# Mutations in a minibinder against an Impact N-terminal domain-containing protein

A tyrosine closes the target sequence studied here, offering an aromatic ring and a hydroxyl group just beyond a glutamate-rich stretch of helix. The target is an Impact N-terminal domain-containing protein from Opisthokonta, possibly a single domain of it, and the binder is a helical minibinder of 91 residues. All structures and outcomes are a model's predictions, and none comes from an experiment.

Target sequence: LPTIHHGQSIIDRKSEFQGHLASICHQKQVQMVVNKLKENNKINSAKHNIVAYRLETGDGKVIGDSFDDGEHQAVGRMLHVLEQIDARNVMVVVIRWFGNILLGPDRFKPINTCTGDILEEHGY

Starting binder: DELEREVERFARRQLAAARALIRLYEANRGNPAALERIREGMVALGREGVRFLRNPRLPEEVLRRLRRNPVFQEYSRARREMQRIVHALEQ

The two are predicted to dock like this:
């Protein structure tokens, strides 16, 4: 189980967003990290978790994917952040706790900020 | 294209610094205080690199061409080596 780094929370109109980052070398580790994060009751009860990763395979190819439990438009944007900085062998999870104010498209900025900030903090 | 040359110059500086840090790591594997300073330097160098590449003024077209640039490819390999070292030192 890779070490999981936990970022600073961002509050945007009462919604809370928090990024988590782990080094990975195989796509099977992605679910392991998500499962470990969900052992925390606060994270497990969150409205959404959004995951993106990029891996360099043994033949030099880069694979990347993203998934969520209902924030489908957000996953493409997180993956784009990873692509822009050419981050490899890393995954990011953004956890969102809903704050009773619908953000609509405005929710993408804190999601992207959490993603970029934790990648930058750890030099990915 | 001036932006691509600027990014290549940045990548050359980053690559040189990364190689120096990797050499220091190899030379100091038995010295915990030196290794901690080296780890901090690698993280700081990586942070600078991510900050530069996050720049919203870098068009996707330029980034795509840079990924095929030999200097940028060497820089990318050095980034990954530094990542491996930092994670090993965190264990």
């Amino acid at each position: 189980l890779p070490t999981i780094h936990h970022g600073q929370s961002i509050i945007d109109r009462k919604s809370e967003f928090q990024g988590h980052l782990a080094s990975i070398c195989h796509q099977k580790q992605v679910q392991m990290v998500v499962n470990k994060l969900k052992e925390n009751n606060k994270i497990n009860s969150a409205k959404h978790n959004i995951v993106a990763y990029r891996l360099e395979t043994g033949d030099g190819k880069v694979i990347g994917d993203s998934f969520d439990d209902g924030e489908h438009q957000a996953v493409g944007r997180m993956l784009h952040v990873l692509e822009q900085i050419d981050a490899r062998n890393v995954m990011v999870v953004v956890i969102r706790w809903f704050g009773n104010i619908l953000l609509g498209p405005d929710r993408f900025k804190p999601i992207n900020t959490c993603t970029g900030d934790i990648l930058e903090e750890h030099g990915y | 294209d001036e932006l691509e040359r600027e990014v290549e110059r940045f990548a050359r500086r980053q690559l040189a610094a990364a190689r120096a840090l990797i050499r220091l790591y190899e030379a100091n594997r038995g010295n915990p205080a030196a290794l901690e300073r080296i780890r901090e330097g690698m993280v700081a160098l990586g942070r600078e690199g991510v900050r530069f590449l996050r720049n919203p003024r870098l068009p996707e077209e330029v980034l795509r061409r840079l990924r095929r640039n030999p200097v940028f490819q060497e820089y990318s390999r050095a980034r990954r080596e530094m990542q491996r070292i930092v994670h090993a030192l965190e264990q």

Initially, the binder's second helix lies against target I85 and the segment from G116 to Y124. Its third helix meets target E83 and Q84, and its fourth reaches target D86, R88 and Y124. Every mutation is in the binder. Each variant is made from, and compared with, the current lead, which at first is the starting design.

## V50Y

The predicted effect of V50Y is strongly negative. In the second helix, valine nestles among target I85, E120, G123 and Y124. Tyrosine keeps I85 and E120 and reaches G116, but leaves the last two residues of the chain. Binder R47 and R54 also lose hydrogen bonds to the target backbone, although R54 finds other contacts. The ring is probably too bulky for this space.

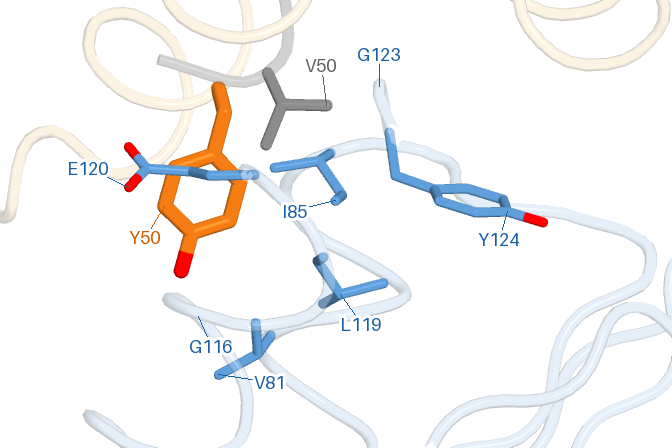
V50Y near target I85, E120 and Y124, with the old side chain gray, the new one orange and target residues blue. Throughout, dashed lines are the polar contacts of just the one model drawn; the text follows the consensus of the predictions, so the two can differ.

## Q83R and E90R

Pairing Q83R with E90R, both in the fourth helix, gives a variant that is inferior by the score. Arginine 83 keeps glutamine's contact with target Y124 and adds a hydrogen bond to the H122 backbone, while position 90 only grazes target H5 in either form. Binder R54 loses its contacts with target Q84 and I85. Neither mutation can be blamed separately.

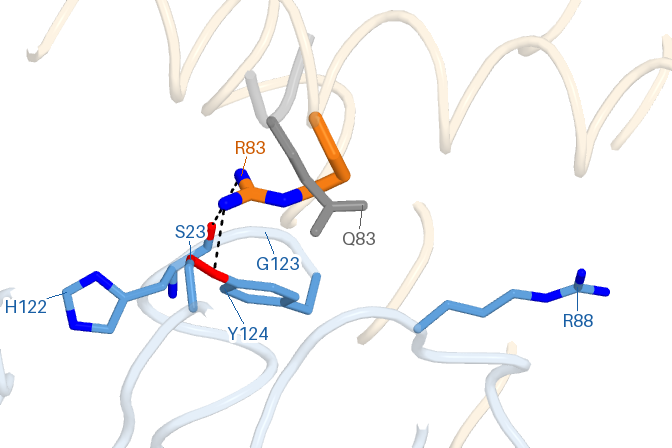
Q83R beside target H122, G123 and Y124.

## R54Y and R79Q

R54Y with R79Q has a large negative predicted effect. In the current lead, R54 of the second helix forms salt bridges with target D117 and E120, and R79 of the fourth hydrogen-bonds to the backbone of target I85 and Y124. The variant cannot be placed reliably, plausibly because both long, charged donors are gone.

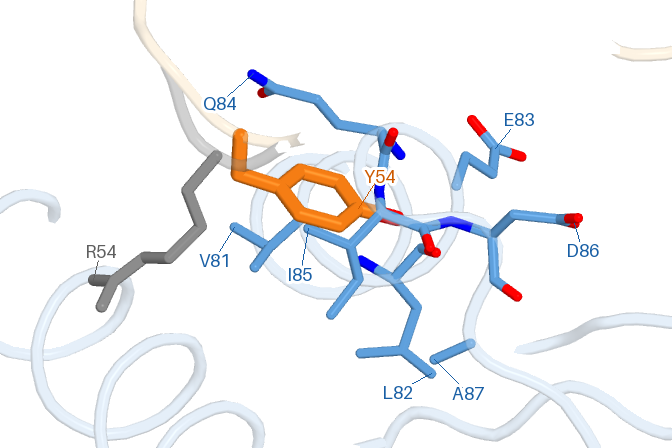
R54Y near target V81, Q84 and I85, with the variant overlaid on the earlier pose.

## R79Y and R80D

By the score, the combination of R79Y and R80D is far inferior. It removes the backbone bonds of arginine 79 and the salt bridge from binder R80 to target E56. Aspartate might relieve repulsion from target R88, but it brings an acid near E56 and D86. No dependable pose emerges to test either idea.

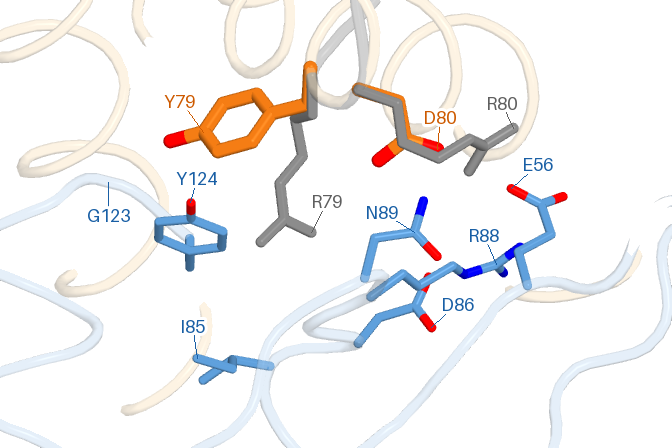
R79Y and R80D near target E56, D86 and R88, superposed on the earlier pose.

## S76D and E90K

With S76D and E90K, the predicted effect is sharply negative. Binder S76, in the fourth helix, hydrogen-bonds to target D86, whereas E90 hardly meets the target. Replacing the hydroxyl with a carboxylate could turn that bond into repulsion, but the variant's placement is uncertain and lysine may contribute.

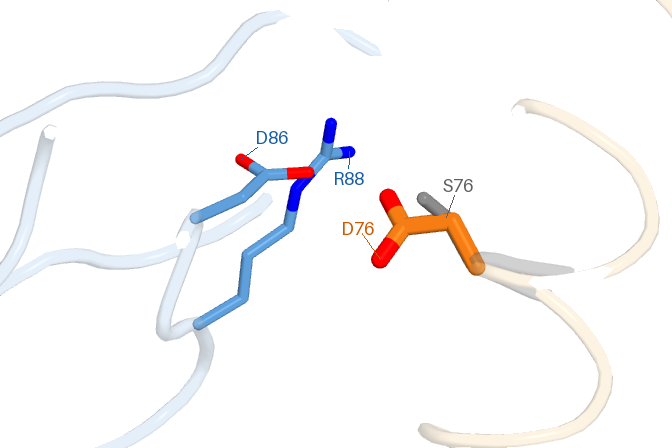
S76D near target D86 and R88, overlaid on the earlier pose.

## R47Y and L53Y

Introducing R47Y and L53Y into the second helix leaves the design much inferior by the score. Binder R47 lies against target E120 and bonds to the E121 backbone, while L53 rests on target I85. Two rings may crowd this face, though the model settles on no arrangement that would show it.

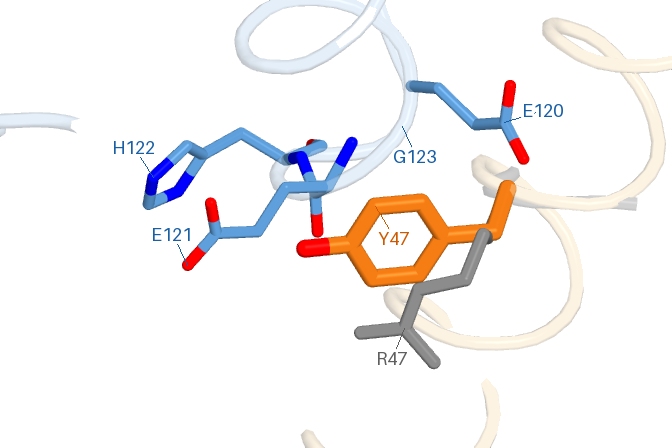
R47Y beside target E120 to G123, superposed on the earlier pose.

## R47G

R47G has a positive predicted effect and becomes the current lead. Glycine gives up the bond to the target E121 backbone and only brushes E120 and G123. Binder V43 now touches target H122, while V50 loses target G123 and R54 loses Q84 and I85. Removing the long side chain may let the helix settle more favorably, a gain that the lost contacts alone would not suggest.

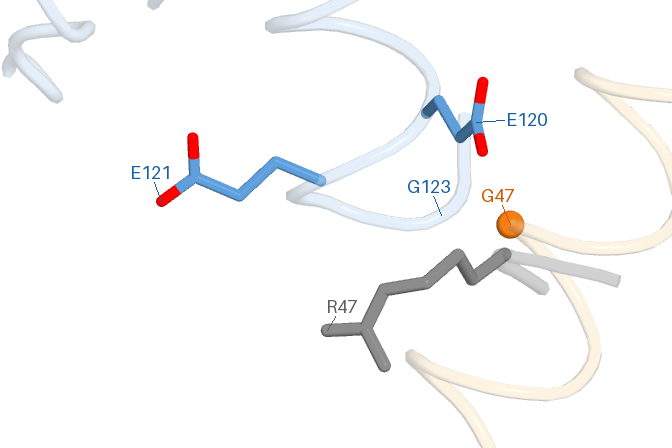
R47G beside target E120, E121 and G123.

## L58P and R79A

The variant carrying L58P and R79A is markedly inferior by the score and has no reliable pose. Binder L58, in the loop after the second helix, has only a glancing contact with target Q84. Proline restricts that loop, and alanine cannot supply the side-chain hydrogen bonds of arginine 79; either could be responsible.

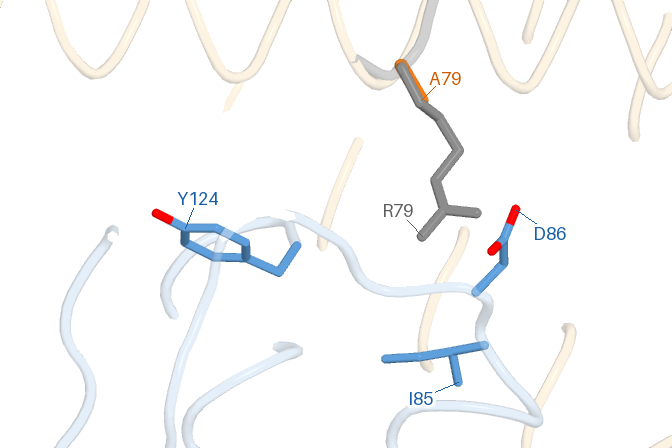
R79A near target I85, D86 and Y124, overlaid on the earlier pose.

## G47R and R77E

For G47R together with R77E, the predicted effect is negative. The restored arginine bonds to the target E121 backbone again, and binder V43 loses target H122. Position 77, in the fourth helix, has no persistent target contact with either charge. This agrees with a preference for glycine at 47, although R77E could act indirectly.

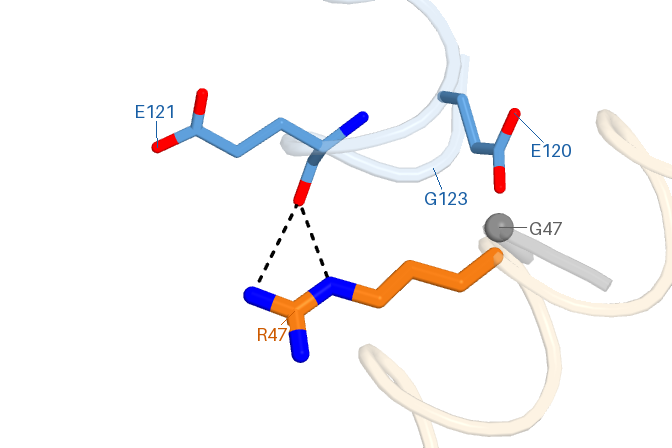
G47R beside target E120, E121 and G123.

## R54L and Q83G

R54L combined with Q83G is inferior by the score. Leucine exchanges arginine's salt bridges to target D117 and E120, and its bond to the G116 backbone, for contacts with V81, Q84 and I85. Glycine 83 abandons target Y124, and binder R80 loses its salt bridge with target E56. The new packing apparently does not repay these losses.

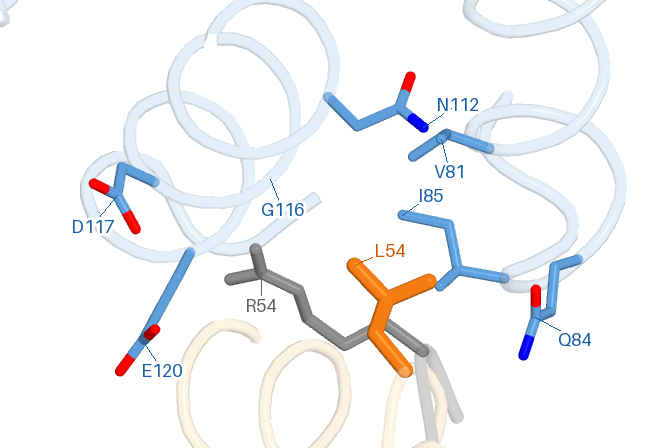
R54L among target V81, Q84, I85, D117 and E120.

## V43Y and L58H

A strongly negative predicted effect follows from V43Y and L58H. Binder V43, in the second helix, sits against target H122, and L58 skims target Q84. Tyrosine may need more room than valine's position allows, but without a trustworthy pose the cause remains open.

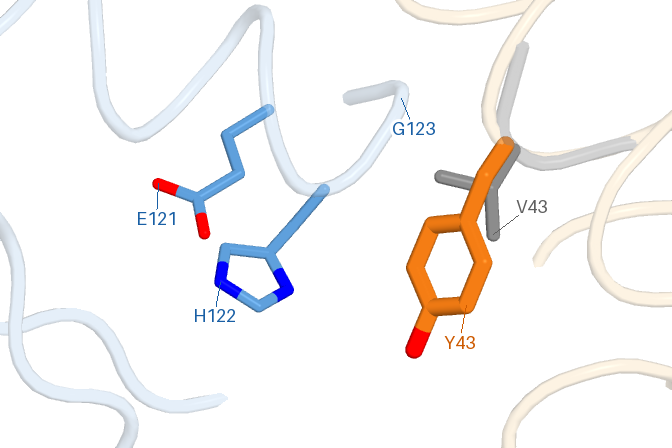
V43Y near target E121, H122 and G123, superposed on the earlier pose.

## V50S and R54K

Together, V50S and R54K prove far inferior by the score, and the binder's position becomes uncertain. Serine removes much of the nonpolar surface that valine presents to target I85, L119, E120 and Y124. Lysine retains the charge facing target D117 and E120, but lacks arginine's reach and broad hydrogen-bonding group. Both changes could matter.

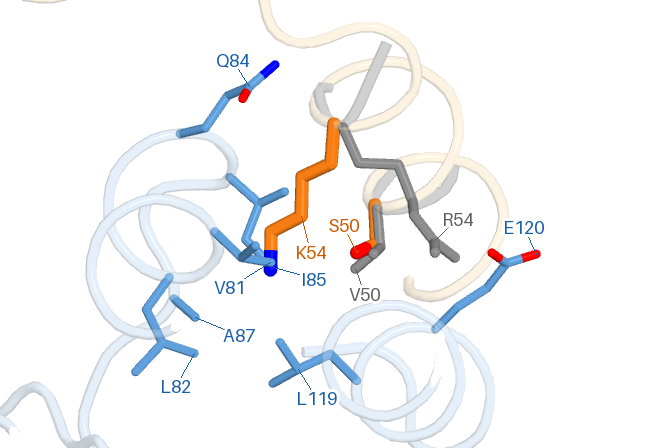
V50S and R54K near target I85, L119 and E120, overlaid on the earlier pose.

## P59T and Q83R

The predicted effect of P59T with Q83R is positive, and both pass into the current lead. Loop position 59 makes no lasting target contact before or after. Arginine 83 stays against target Y124 and moves its hydrogen bond from that residue's backbone to the backbone of H122. Binder R54 trades its salt bridges and G116 bond for a bond to the target N112 backbone. Q83R fared differently alongside E90R, so its partner mutation or the background, now containing G47, seems to matter.

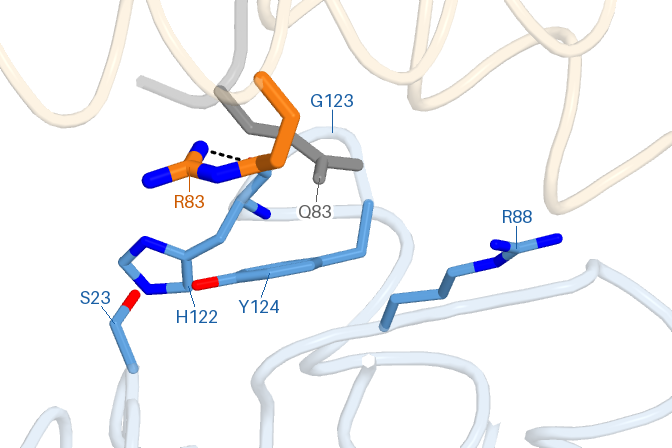
Q83R near target S23, H122 and Y124.

## V43F and L58M

Adding V43F and L58M makes the design substantially inferior by the score. Phenylalanine keeps valine's contact with target H122, and methionine engages target Q84 while its backbone bonds to H80. Binder R54 regains its salt bridges, yet hydrogen bonds from binder L53, R54 and R79 to target Q84, N112 and I85, respectively, disappear. The larger residues may shift the whole binder unfavorably.

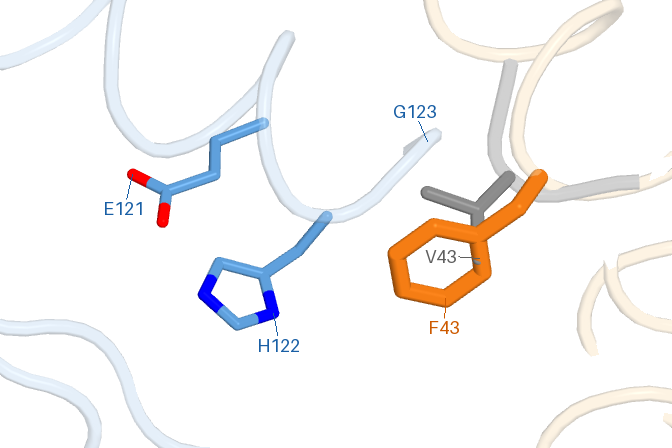
V43F beside target E121, H122 and G123.

## R83H

On its own, R83H has a large negative predicted effect. Histidine still touches target Y124 and hydrogen-bonds to it and to S23, but loses the bond to the H122 backbone. Binder L53 also loses its backbone bond to target Q84. Arginine's length and charge likely suit the exposed carbonyls at the end of the target helix better.

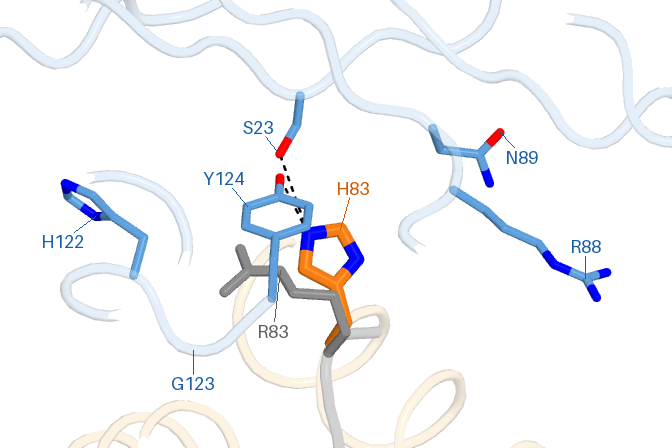
R83H among target S23, H122 and Y124.

## N55D and E60D

N55D and E60D yield a variant that is superior by the score and is kept as the current lead. In the third helix, E60 has no stable target contact, whereas the shorter aspartate touches and hydrogen-bonds to target H80. The backbone bonds to target Q84 from loop position 55 and from binder L53 are lost. The H80 interaction is a plausible source of the gain, but it is not tested alone.

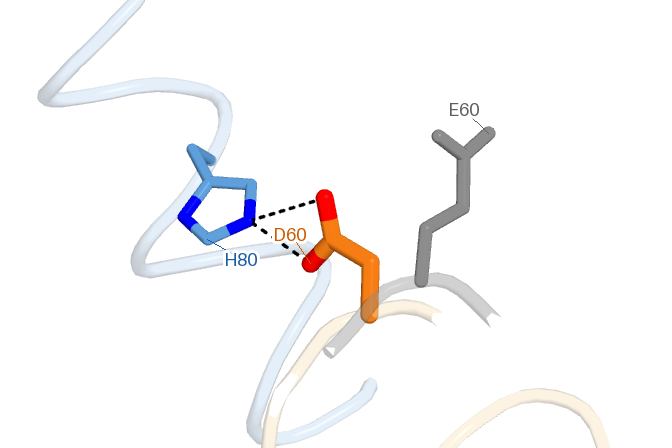
E60D beside target H80.

## L53T and R83M

When L53T accompanies R83M, the predicted effect is heavily negative and no convincing pose remains. Threonine offers target I85 less nonpolar surface than leucine and is less suited to a helix. Methionine is long and flexible, but cannot donate arginine's hydrogen bond to the target H122 backbone. Their contributions cannot be separated.

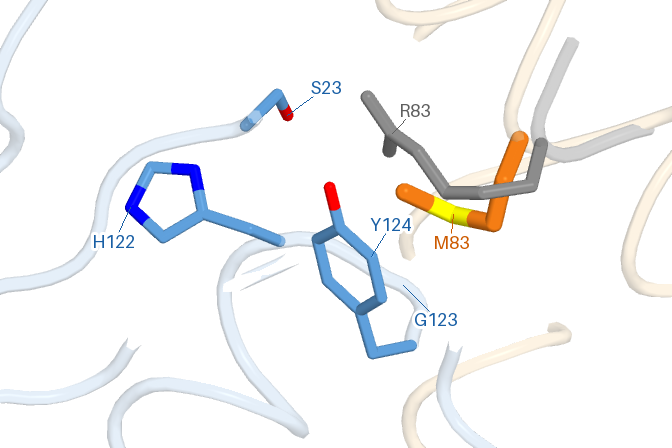
R83M near target H122 and Y124, superposed on the earlier pose.

## R83L

The single mutation R83L is far inferior by the score. Leucine preserves the contact with target Y124 but loses the bond to the H122 backbone, with no other contact changing. As with histidine, merely touching the tyrosine appears insufficient, which points to arginine's charged tip as the important feature.

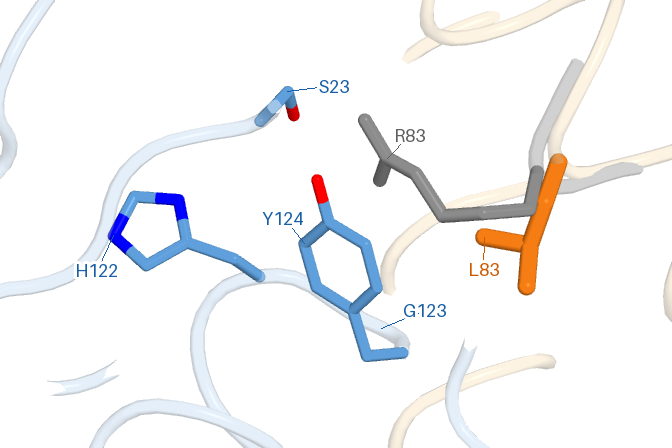
R83L beside target H122, G123 and Y124.

## V50R

For V50R, the predicted effect is strongly negative, and the model cannot place the binder with confidence. Valine occupies a largely nonpolar space among target I85, L119, E120 and Y124. Although E120 is acidic, arginine would probably have to bury bulk and charge there. The tyrosine and serine variants also fit a preference for a compact hydrophobic residue.

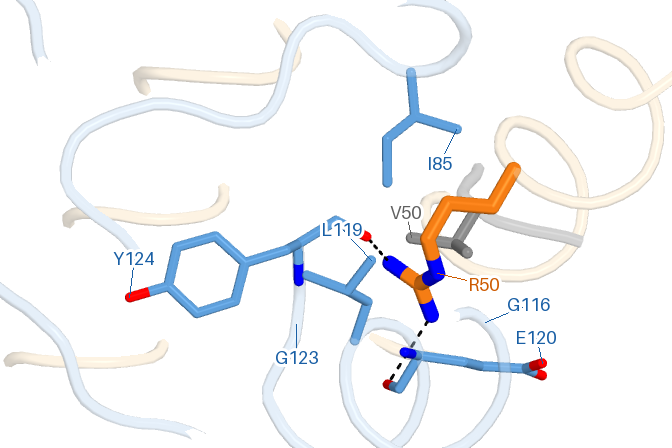
V50R near target I85, L119, E120 and Y124, overlaid on the earlier pose.

## The final design and the target's preferences

The best design overall carries R47G, N55D, P59T, E60D and Q83R. It is far superior to the start by the score, and its interface is predicted with confidence.

Final binder: DELEREVERFARRQLAAARALIRLYEANRGNPAALERIREGMVALGGEGVRFLRDPRLTDEVLRRLRRNPVFQEYSRARREMRRIVHALEQ

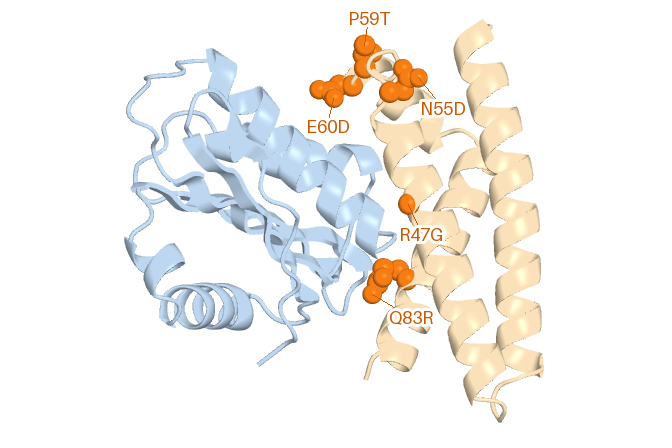
The final complex, with the target pale blue, the binder pale orange and side chains that differ from the start as orange spheres.

The predictions favor a compact hydrophobic center, with binder V50 among target I85, L119, E120 and Y124, and binder L53 against I85. Along the same helix, they favor glycine at 47, with V43 touching target H122. Arginine at 83, lying against target Y124 and bonding to the H122 backbone, is clearly preferred to histidine or leucine.

Other arginines surround this center: binder R51 pairs with target E120, R80 pairs with D86, and R54, R67 and R79 bond to the target backbone at N112, E83/Q84 and Y124, respectively. Every variant replacing R54 or R79 fares worse, though always with a second mutation present. At the edge, binder L63 meets target Q84, and aspartate at 60 appears to suit target H80.

The predictions most directly disfavor bulk or charge at binder position 50 and loss of arginine at 83. Paired mutations also suggest avoiding aromatic residues at 43, replacements for L53, and acids at 76 or 80 near target D86.